The target is Smad nuclear-interacting protein 1 from the yeast Ogataea, or perhaps one domain of it. Proteins of this family carry a forkhead-associated domain, a fold known for recognizing phosphothreonine.

Target sequence: MANPPIKPIPVVMEPSGYLTKMLKSSQGTDYVPPTDAAAPTSESHTRFYLYKFDESSPNGQKIPLINSKSYYTIGKDPQTNDIVVADELVSANHAVLQFRSKNSEITAYIIDLDSTNGTFIKDHELPPNRYVEVLHKDVLRFGDPESQTEFVFIRD

The site is a face of β-strands with nearby loops. Its middle is greasy: Tyr49, Tyr51, Phe53, Val139, Val152 and Ile154. Around that lie basic residues, Arg47, Lys62, Lys122, Lys137 and Arg141, and acidic ones, Glu146, Glu150 and Asp156.

The binder is a 65-residue miniprotein with a short leading loop and two helices, and helix 2 covers most of the site.

Starting binder sequence: SDDNKDEVRAEFERELAALEASGDPGAPERIRKLKAYHERLMRKLAIIMRDLREMREEDRRRRRQ

Modelled complex:
């Protein structure tokens, strides 16, 4: 006598990041910050900025990073990103600038969300889905290592 | 020095020296790219540092009672 199949319990097993990546790219899945996420505060004497340089802003557009957020999404889609990079080579949801608490100090990281064309510090492509520290005066490019749109990270 | 130019110049000089010593057949092209990158970054930093200086001066004036 064969038992009828029991309906499987919905199981989200994550021994592999592959399924998570597919869900993020196909569903526009929201970014989940790390447990040590921490926002810059007004009590800190340190200020953080991105300066965006492109053809329309040759003297740089200052983007203050001090509005009590621990992260800023970066991508082509103006509906879903805090920082919009309007370039065909940039993914709709491309990367995240994440602040984290390290040794009681706020430190900035960038994570590439497995973008189609990559994220770059200076001339080096970042590994996907890994936090990489962003240092004072680092130059970020999205989608093209020779992009005319550059972001300079400032810790002041 | 507090000059951001000095810090960037020192890092550039270290990277350049490493490439010149490497003997890698690709080093000449990497050196050219490094020099172009450094020049562009120095120009952007000059703009940024001026903007930050002006912002601090503006903030000081606004805090006066």
């Amino acid at each position: 006598m064969a038992n009828p199949p029991i309906k499987p319990i919905p199981v989200v097993m994550e021994p592999s990041g592959y399924l998570t990546k597919m869900l993020k790219s196909s569903q526009g899945t929201d970014y989940v910050p790390p447990t040590d996420a921490a926002a810059p505060t007004s009590e800190s004497h340190t200020r953080f900025y991105l300066y965006k340089f492109d053809e329309s802003s040759p003297n740089g557009q200052k983007i203050p990073l001090i509005n009590s957020k621990s992260y800023y999404t970066i991508g082509k889609d103006p509906q879903t990103n805090d920082i919009v990079v309007a370039d065909e080579l940039v993914s709709a949801n491309h990367a995240v600038l994440q602040f984290r608490s390290k040794n009681s100090e706020i430190t900035a990281y960038i994570i590439d969300l497995d973008s189609t064309n990559g994220t770059f510090i200076k001339d080096h492509e970042l590994p996907p889905n890994r936090y990489v520290e962003v240092l004072h005066k680092d130059v970020l490019r999205f989608g093209d290592p020779e992009s005319q749109t550059e972001f300079v990270f400032i810790r002041d | 020095s507090d000059d951001n130019k000095d810090e960037v110049r020192a890092e550039f000089e270290r990277e350049l020296a490493a490439l010149e010593a490497s003997g890698d057949p690709g080093a000449p092209e990497r050196i050219r790219k490094l020099k172009a990158y450094h020049e562009r970054l120095m120009r952007k930093l000059a703009i940024i540092m001026r903007d930050l200086r002006e912002m601090r001066e503006e903030d000081r004036r606004r805090r006066r009672q």

All structures and binding effects described here were computed, not measured. Each design altered the current lead, meaning the best design so far.

Design 1: positions 7 and 49

Two replacements came first: Glu7→Asp on helix 1 and Met49→Arg on helix 2. Glu7 had no steady contact with the target, and Met49 only grazed target Ile154.

Predicted binding was stronger, so this design became the current lead. Asp7 still made no steady contact, and Arg49 sat near target Lys137, a like charge. The contacts don't explain the gain.

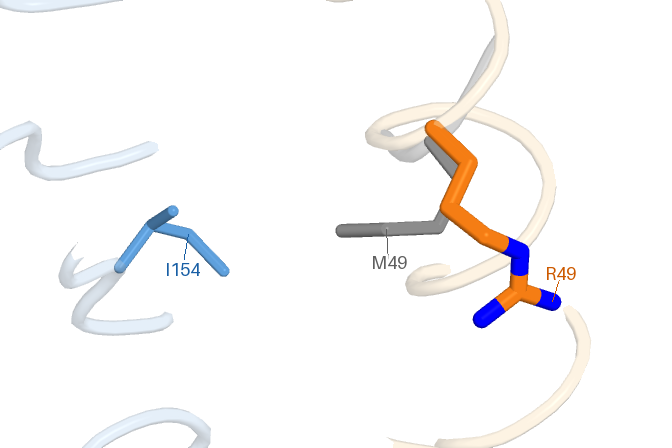
Met49→Arg on the binder, near target Ile154, with the old side chain in gray, the new one in orange and the target in blue. The close-ups each come from a single predicted structure, whose polar contacts are dashed; some don't hold up in repeat predictions, and the text doesn't count them.

Design 2: positions 8, 44 and 45

This design combined Val8→Ile, Lys44→Leu and Leu45→Tyr. Val8 and Leu45 both lay against target Lys137. Lys44 rested on target Phe53 and paired with the acidic Glu150.

Predicted binding was weaker, and the lead stayed as it was. Ile8 kept its place on Lys137, Leu44 covered Phe53 and Val152, and Tyr45 shifted to Ile154. Binder Arg40 now paired with Glu150. One possible reason is that Tyr45 was too bulky for Leu45's place, though the three replacements can't be separated.

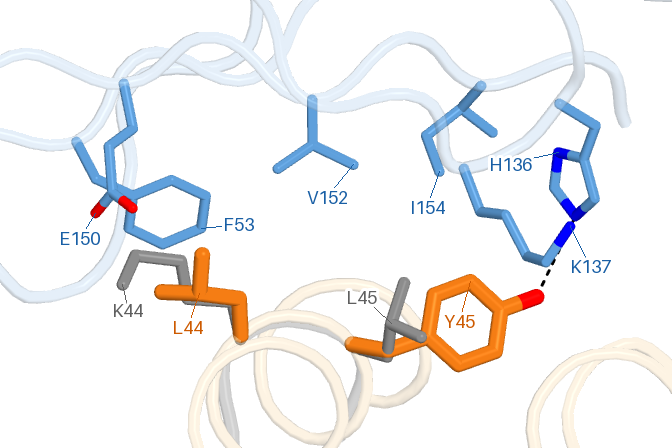
Lys44→Leu and Leu45→Tyr on the binder, near target Phe53, His136, Lys137, Glu150, Val152 and Ile154.

Design 3: positions 41, 44 and 59

The next replacements were Leu41→Arg, Lys44→Met and Asp59→Glu, all on helix 2. Leu41 lightly brushed target Lys137 and Val139, Lys44 still held Phe53 and Glu150, and Asp59 had no steady partner.

Here predicted binding was stronger, and all three were carried forward. Arg41's side chain hydrogen-bonded to the backbone of Lys137 and lay on Val139. Met44 covered Phe53, Val139, Glu150 and Val152, while Glu59 paired with Arg47. Binder Arg40 also took up Glu150. Met44 probably suited the greasy surface better than a charged lysine, but the credit remains shared.

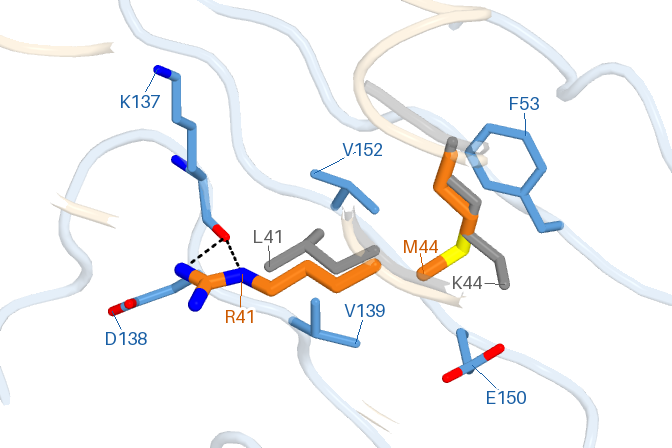
Leu41→Arg and Lys44→Met on the binder, near target Phe53, Lys137, Asp138, Val139, Glu150 and Val152.

Design 4: positions 45 and 48

Leu45→Asp and Ile48→Val were tried together. Leu45 lay on target Lys137, and Ile48 filled the greasy center against Tyr51, Phe53, Val152 and Ile154.

Predicted binding was far weaker, so the lead was kept. Asp45 scarcely met Lys137, and Val48 lost Val152. Contacts from binder Asn4 and Val8 to Lys137 vanished too. The likely reason is lost greasy surface at both positions.

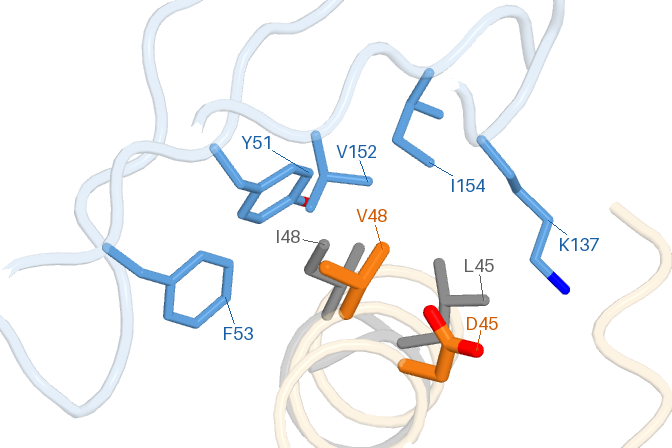
Leu45→Asp and Ile48→Val on the binder, near target Tyr51, Phe53, Lys137, Val152 and Ile154.

Design 5: positions 41, 45 and 48

Three replacements came together: Arg41→Ala, Leu45→His and Ile48→Asp. In the lead, Arg41 bonded to the backbone of target Lys137, Leu45 lay on that same lysine, and Ile48 occupied the greasy center.

This design, too, had far weaker predicted binding, and it was dropped. The model gave no trustworthy placement, so new contacts can't be read. A charged aspartate facing Phe53, Val152 and Ile154 is a plausible culprit, but not an isolated one.

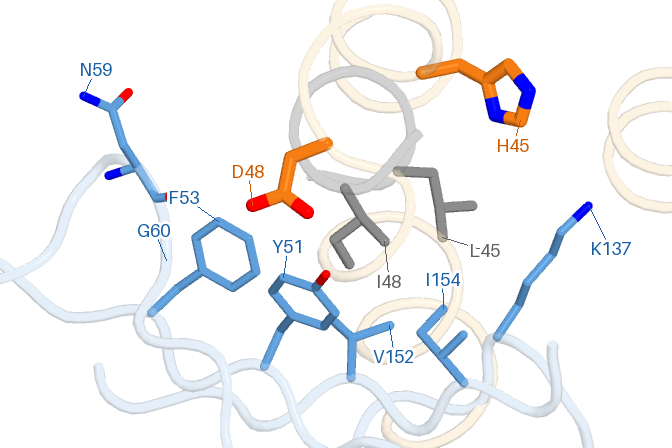
Leu45→His and Ile48→Asp, laid onto the earlier design's pose, near target Tyr51, Phe53, Asn59, Gly60, Lys137, Val152 and Ile154.

Design 6: positions 40 and 52

Arg40→Lys was paired with Leu52→Ser. Arg40 held target Glu150, with the like-charged Arg141 close by. Leu52 lay on Tyr49 and Asp156.

Predicted binding came out weaker; the lead didn't change. Lys40 kept Glu150 and added a hydrogen bond to Gln148, whereas Ser52 lost Tyr49 and just reached Asp156. Small, polar serine probably left the tyrosine poorly covered.

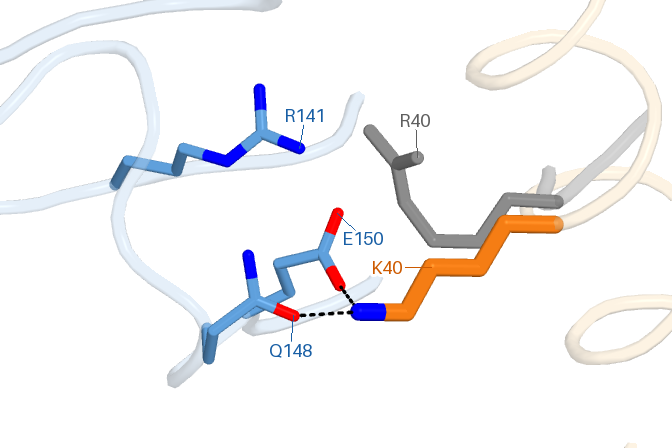
Arg40→Lys on the binder, near target Arg141, Gln148 and Glu150.

Design 7: positions 34, 37 and 40

The replacements were Leu34→Ala, Tyr37→Ile and Arg40→Met. Leu34 lightly touched target Lys122, Tyr37 spread over Lys122 and Val139, and Arg40 held Glu150.

The result was weaker predicted binding, and the lead stood. Ala34 and Ile37 had no steady contacts, and Met40 only skimmed Glu150. Losing the positive charge opposite Glu150 may have contributed, alongside the loss of Tyr37.

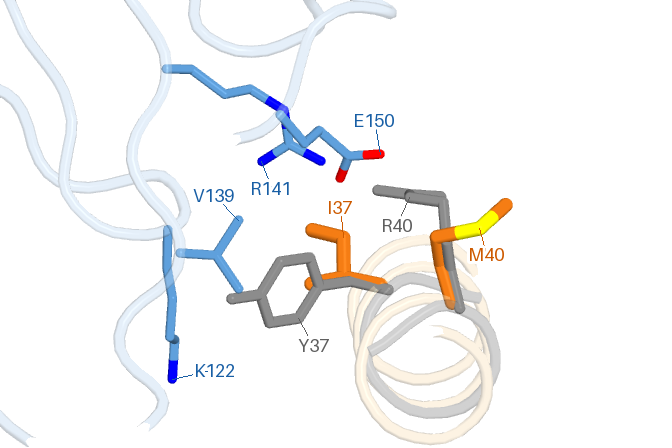
Tyr37→Ile and Arg40→Met on the binder, near target Lys122, Val139, Arg141 and Glu150.

Design 8: positions 51 and 52

Next came Asp51→Trp and Leu52→Asn. Asp51 hydrogen-bonded to target Tyr51 and paired with Lys62; Leu52 covered Tyr49 and Asp156.

Predicted binding fell a long way, far weaker than the lead, which remained in place. Trp51 made only glancing contacts with Tyr51, Asn59 and Lys62. Asn52 gained a hydrogen bond to Tyr51, but binder Met55 and Arg56 lost Tyr49 and Asp156. Uncharged tryptophan can't replace aspartate's pairing with Lys62, which may be part of the cost.

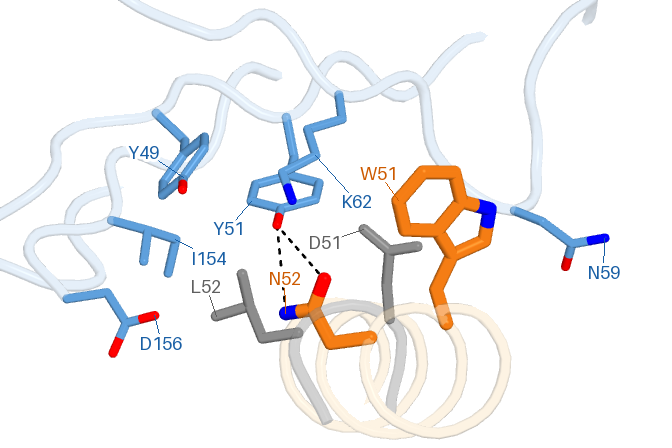
Asp51→Trp and Leu52→Asn on the binder, near target Tyr49, Tyr51, Asn59, Lys62, Ile154 and Asp156.

Design 9: positions 8 and 37

This pair was Val8→Glu on helix 1 and Tyr37→His on helix 2. Val8 lay on target Lys137, and Tyr37 on Lys122 and Val139.

Predicted binding was weaker, so neither replacement was kept. Glu8 made no steady contact, and His37 merely grazed Arg141 and Glu146. Binder Glu15 and Lys33 also lost their salt bridges to Lys122 and Glu146. The smaller histidine probably covered less surface than tyrosine.

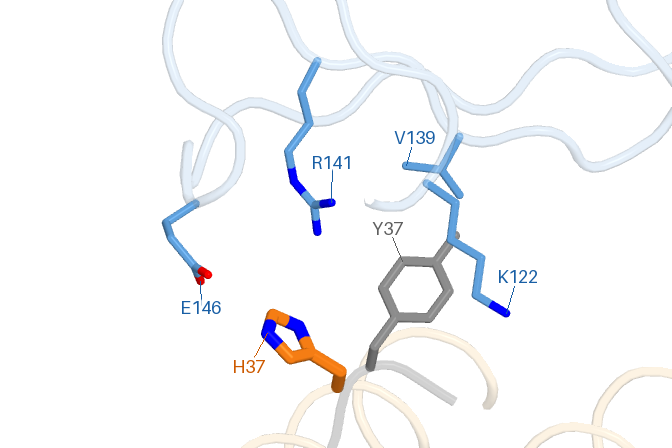
Tyr37→His on the binder, near target Lys122, Val139, Arg141 and Glu146.

Design 10: positions 41 and 50

Arg41→Leu restored an earlier residue, and Arg50→Glu came with it. Arg41 bonded to the backbone of target Lys137 and lay on Val139; Arg50 had no steady contact.

Predicted binding was about the same, and the lead was retained. Leu41 barely met Lys137 and Val139, and Glu50 touched nothing steadily. Arg41's hydrogen bond may therefore add little overall, unless Glu50 masked its loss.

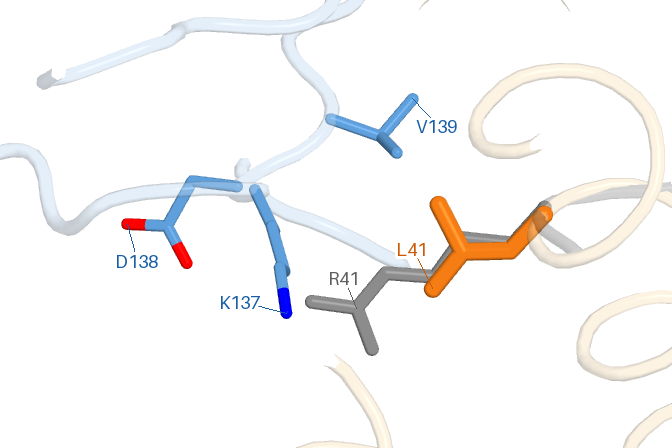
Arg41→Leu on the binder, near target Lys137, Asp138 and Val139.

Design 11: positions 33 and 45

Lys33→Gln and Leu45→Arg went in together. Lys33 formed a salt bridge with target Glu146, and Leu45 lay on Lys137.

This design's predicted binding was far weaker, and the lead carried on. Gln33 lost its partner, while Arg45 faced Lys137. Binder Arg43 gained hydrogen bonds near Pro58 and Asn59, but Asn4, Val8 and Glu15 lost contacts. Repulsion between Arg45 and Lys137 is a reasonable suspicion.

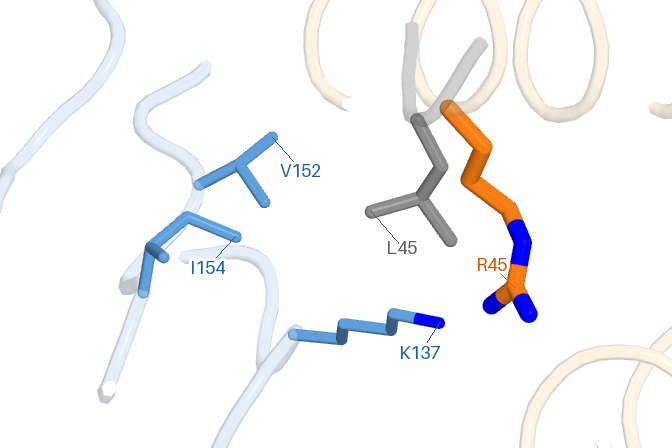
Leu45→Arg on the binder, near target Lys137, Val152 and Ile154.

Design 12: positions 48, 51 and 56

Three replacements were made: Ile48→Ala, Asp51→Gln and Arg56→Asn. Ile48 filled the greasy center, Asp51 engaged target Tyr51 and Lys62, and Arg56 paired with Asp156.

Predicted binding was weaker, leaving the lead untouched. Ala48 lost Phe53 and Val152. Gln51 kept Tyr51 and bonded to the backbone of Asn59, but lost Lys62; Asn56 had no steady contact. Less greasy surface and fewer charge pairs together probably account for this.

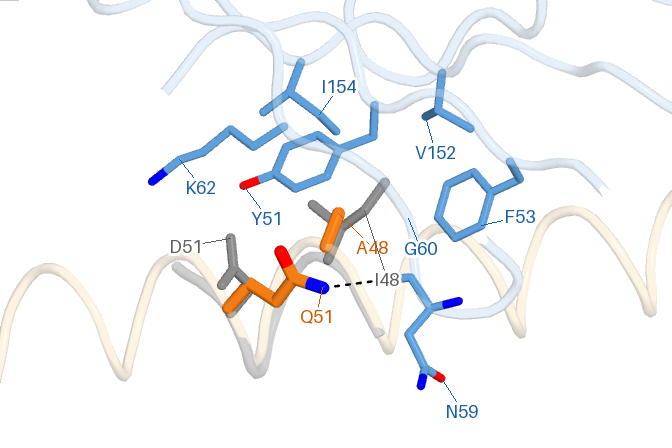
Ile48→Ala and Asp51→Gln on the binder, near target Tyr51, Phe53, Asn59, Gly60, Lys62, Val152 and Ile154.

Design 13: positions 34 and 52

Leu34→Arg was joined by Leu52→Pro. Leu34 touched target Lys122 lightly, and Leu52 lay on Tyr49 and Asp156.

Predicted binding was far weaker, and the lead was unchanged. The binder was modelled in a different pose, with neither new residue in steady contact. Proline commonly disrupts helices, so Pro52 may have disturbed helix 2.

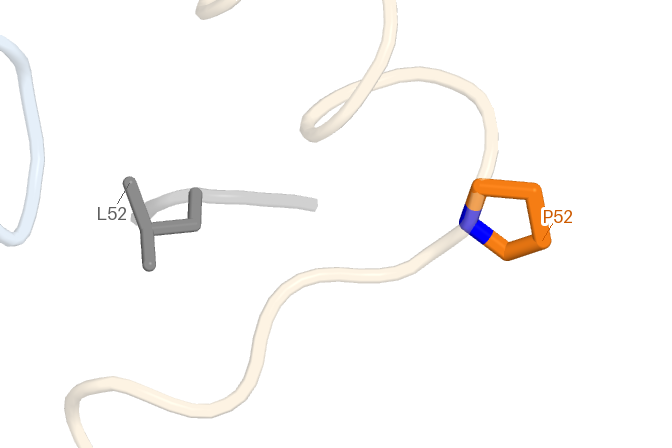
Leu52→Pro, with the old binder laid onto the new pose and no target residue close enough to appear.

Design 14: positions 40 and 48

Here Arg40→Tyr accompanied Ile48→Trp. Arg40 held target Glu150, and Ile48 sat among Tyr51, Phe53, Val152 and Ile154.

Once more predicted binding was far weaker, and the lead held. With no reliable placement, the new contacts remain unknown. Tryptophan may simply have been too large for isoleucine's space, though Tyr40 also removed a positive charge.

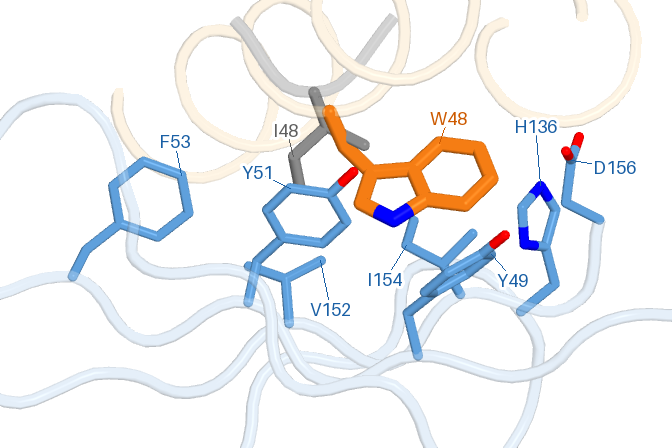
Ile48→Trp, laid onto the earlier design's pose, near target Tyr49, Tyr51, Phe53, His136, Val152, Ile154 and Asp156.

Design 15: positions 8 and 15

On helix 1, Val8→Tyr was combined with Glu15→Asp. Val8 lay on target Lys137, and Glu15 paired with Lys122.

Predicted binding was weaker, so the lead kept Val8 and Glu15. Yet Tyr8 still covered Lys137 and Asp15 still paired with Lys122. The listed contacts don't explain the loss.

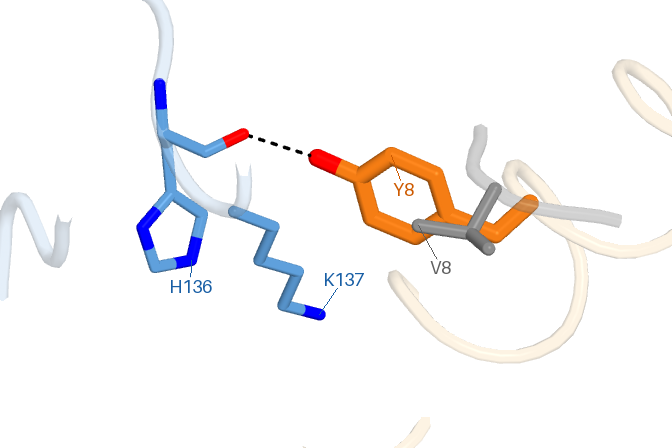
Val8→Tyr on the binder, near target His136 and Lys137.

Design 16: positions 4 and 52

The replacements were Asn4→Tyr in the leading loop and Leu52→Trp on helix 2. Asn4 touched target His136 and made a backbone hydrogen bond to Lys137; Leu52 covered Tyr49 and Asp156.

Predicted binding was again weaker than the lead's. Tyr4 kept the backbone bond and lay on Lys137. Trp52 reached Tyr51, Ile154 and Asp156 but gave up Tyr49, perhaps because its bulk fitted poorly there.

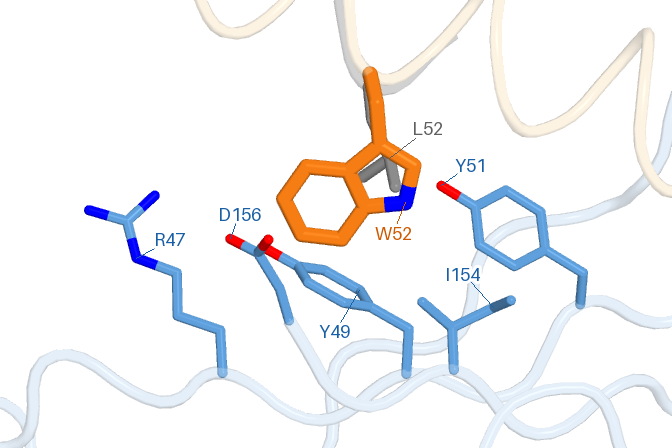
Leu52→Trp on the binder, near target Arg47, Tyr49, Tyr51, Ile154 and Asp156.

Design 17: positions 37, 41 and 59

This design brought together Tyr37→Phe, Arg41→Leu and Glu59→Asp. Tyr37 lay on target Lys122 and Val139, Arg41 bonded to the backbone of Lys137, and Glu59 paired with Arg47.

Predicted binding was about the same, and the lead stayed. Phe37 kept both of Tyr37's contacts, Leu41 only brushed its neighbors, and Asp59 lost Arg47. At position 37, the aromatic ring probably matters more than the hydroxyl.

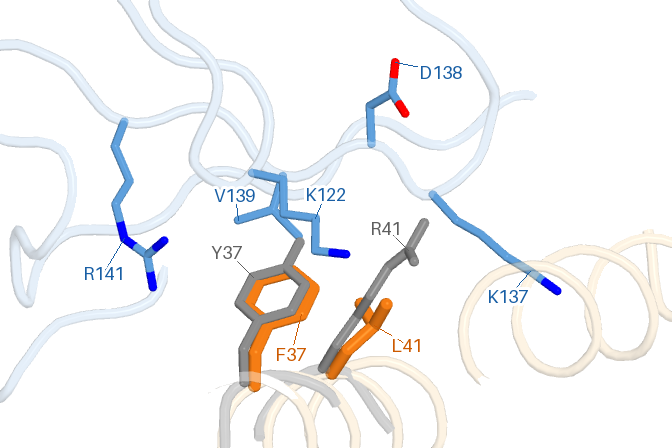
Tyr37→Phe and Arg41→Leu on the binder, near target Lys122, Lys137, Asp138, Val139 and Arg141.

Design 18: positions 5 and 40

Lys5→Phe in the leading loop came with Arg40→Lys, seen earlier beside Leu52→Ser. Lys5 barely met target Lys137, while Arg40 held Glu150 close to Arg141.

Predicted binding was stronger, and both replacements entered the lead. Phe5 still only brushed Lys137. Lys40 held Glu150 and hydrogen-bonded to Gln148, although Asn4 lost its backbone bond to Lys137. Lys40 may have gained from keeping its charge while adding that polar contact, but Phe5's share is unknown.

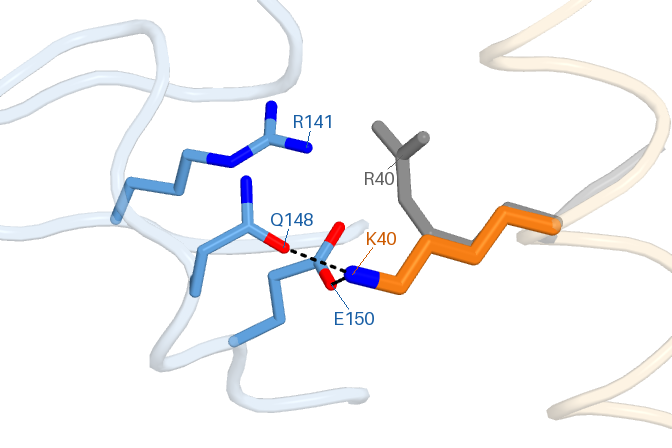
Arg40→Lys on the binder, near target Arg141, Gln148 and Glu150.

The overall best

Design 18 finished as the best, with predicted binding far stronger than the starting binder's. It carries Phe5, Asp7, Lys40, Arg41, Met44, Arg49 and Glu59.

Final binder sequence: SDDNFDDVRAEFERELAALEASGDPGAPERIRKLKAYHEKRMRMLAIIRRDLREMREEERRRRRQ

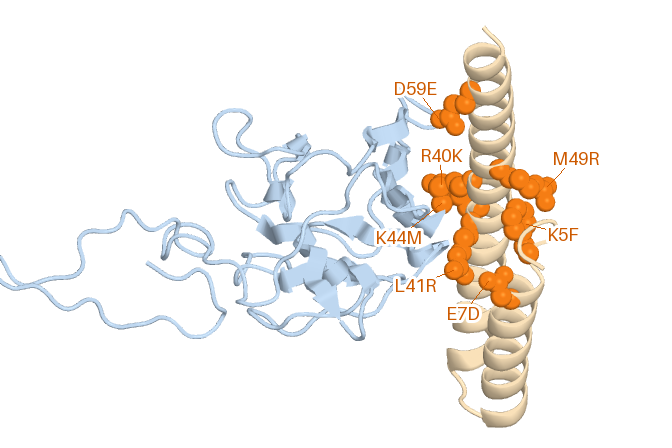
The whole final complex, with the target in pale blue, the binder in pale orange and the side chains changed from the start as orange spheres.

What this target wants from a binder

The predictions favor a greasy ridge along helix 2. Ile48 belongs against target Tyr51, Phe53, Val152 and Ile154: designs with valine, alanine, aspartate or tryptophan there were all weaker. Leu52 suits Tyr49, and Leu45 suits the patch by Lys137; no substitute at either position appeared in a stronger design. Met44 looks favorable over Phe53, Val139 and Val152. At position 37, an aromatic ring, tyrosine or phenylalanine, is the safer choice.

Around the ridge, the predictions favor matching charges. Lysine or arginine at position 40 answers Glu150, Lys33 answers Glu146, and Arg56 answers Asp156. Asp51 answers Lys62, and Glu15 answers Lys122. Arg41 and Glu59 seem more negotiable, since designs without their contacts held level. On helix 1, Val8 is the best-supported choice, for reasons the contacts leave open.

What to avoid, on these predictions, is charge in the greasy center, a positive residue at position 45 facing Lys137, proline in helix 2, and oversized side chains at positions 48 and 52. Most replacements were tested in company, so these are leanings to test one at a time, not settled rules.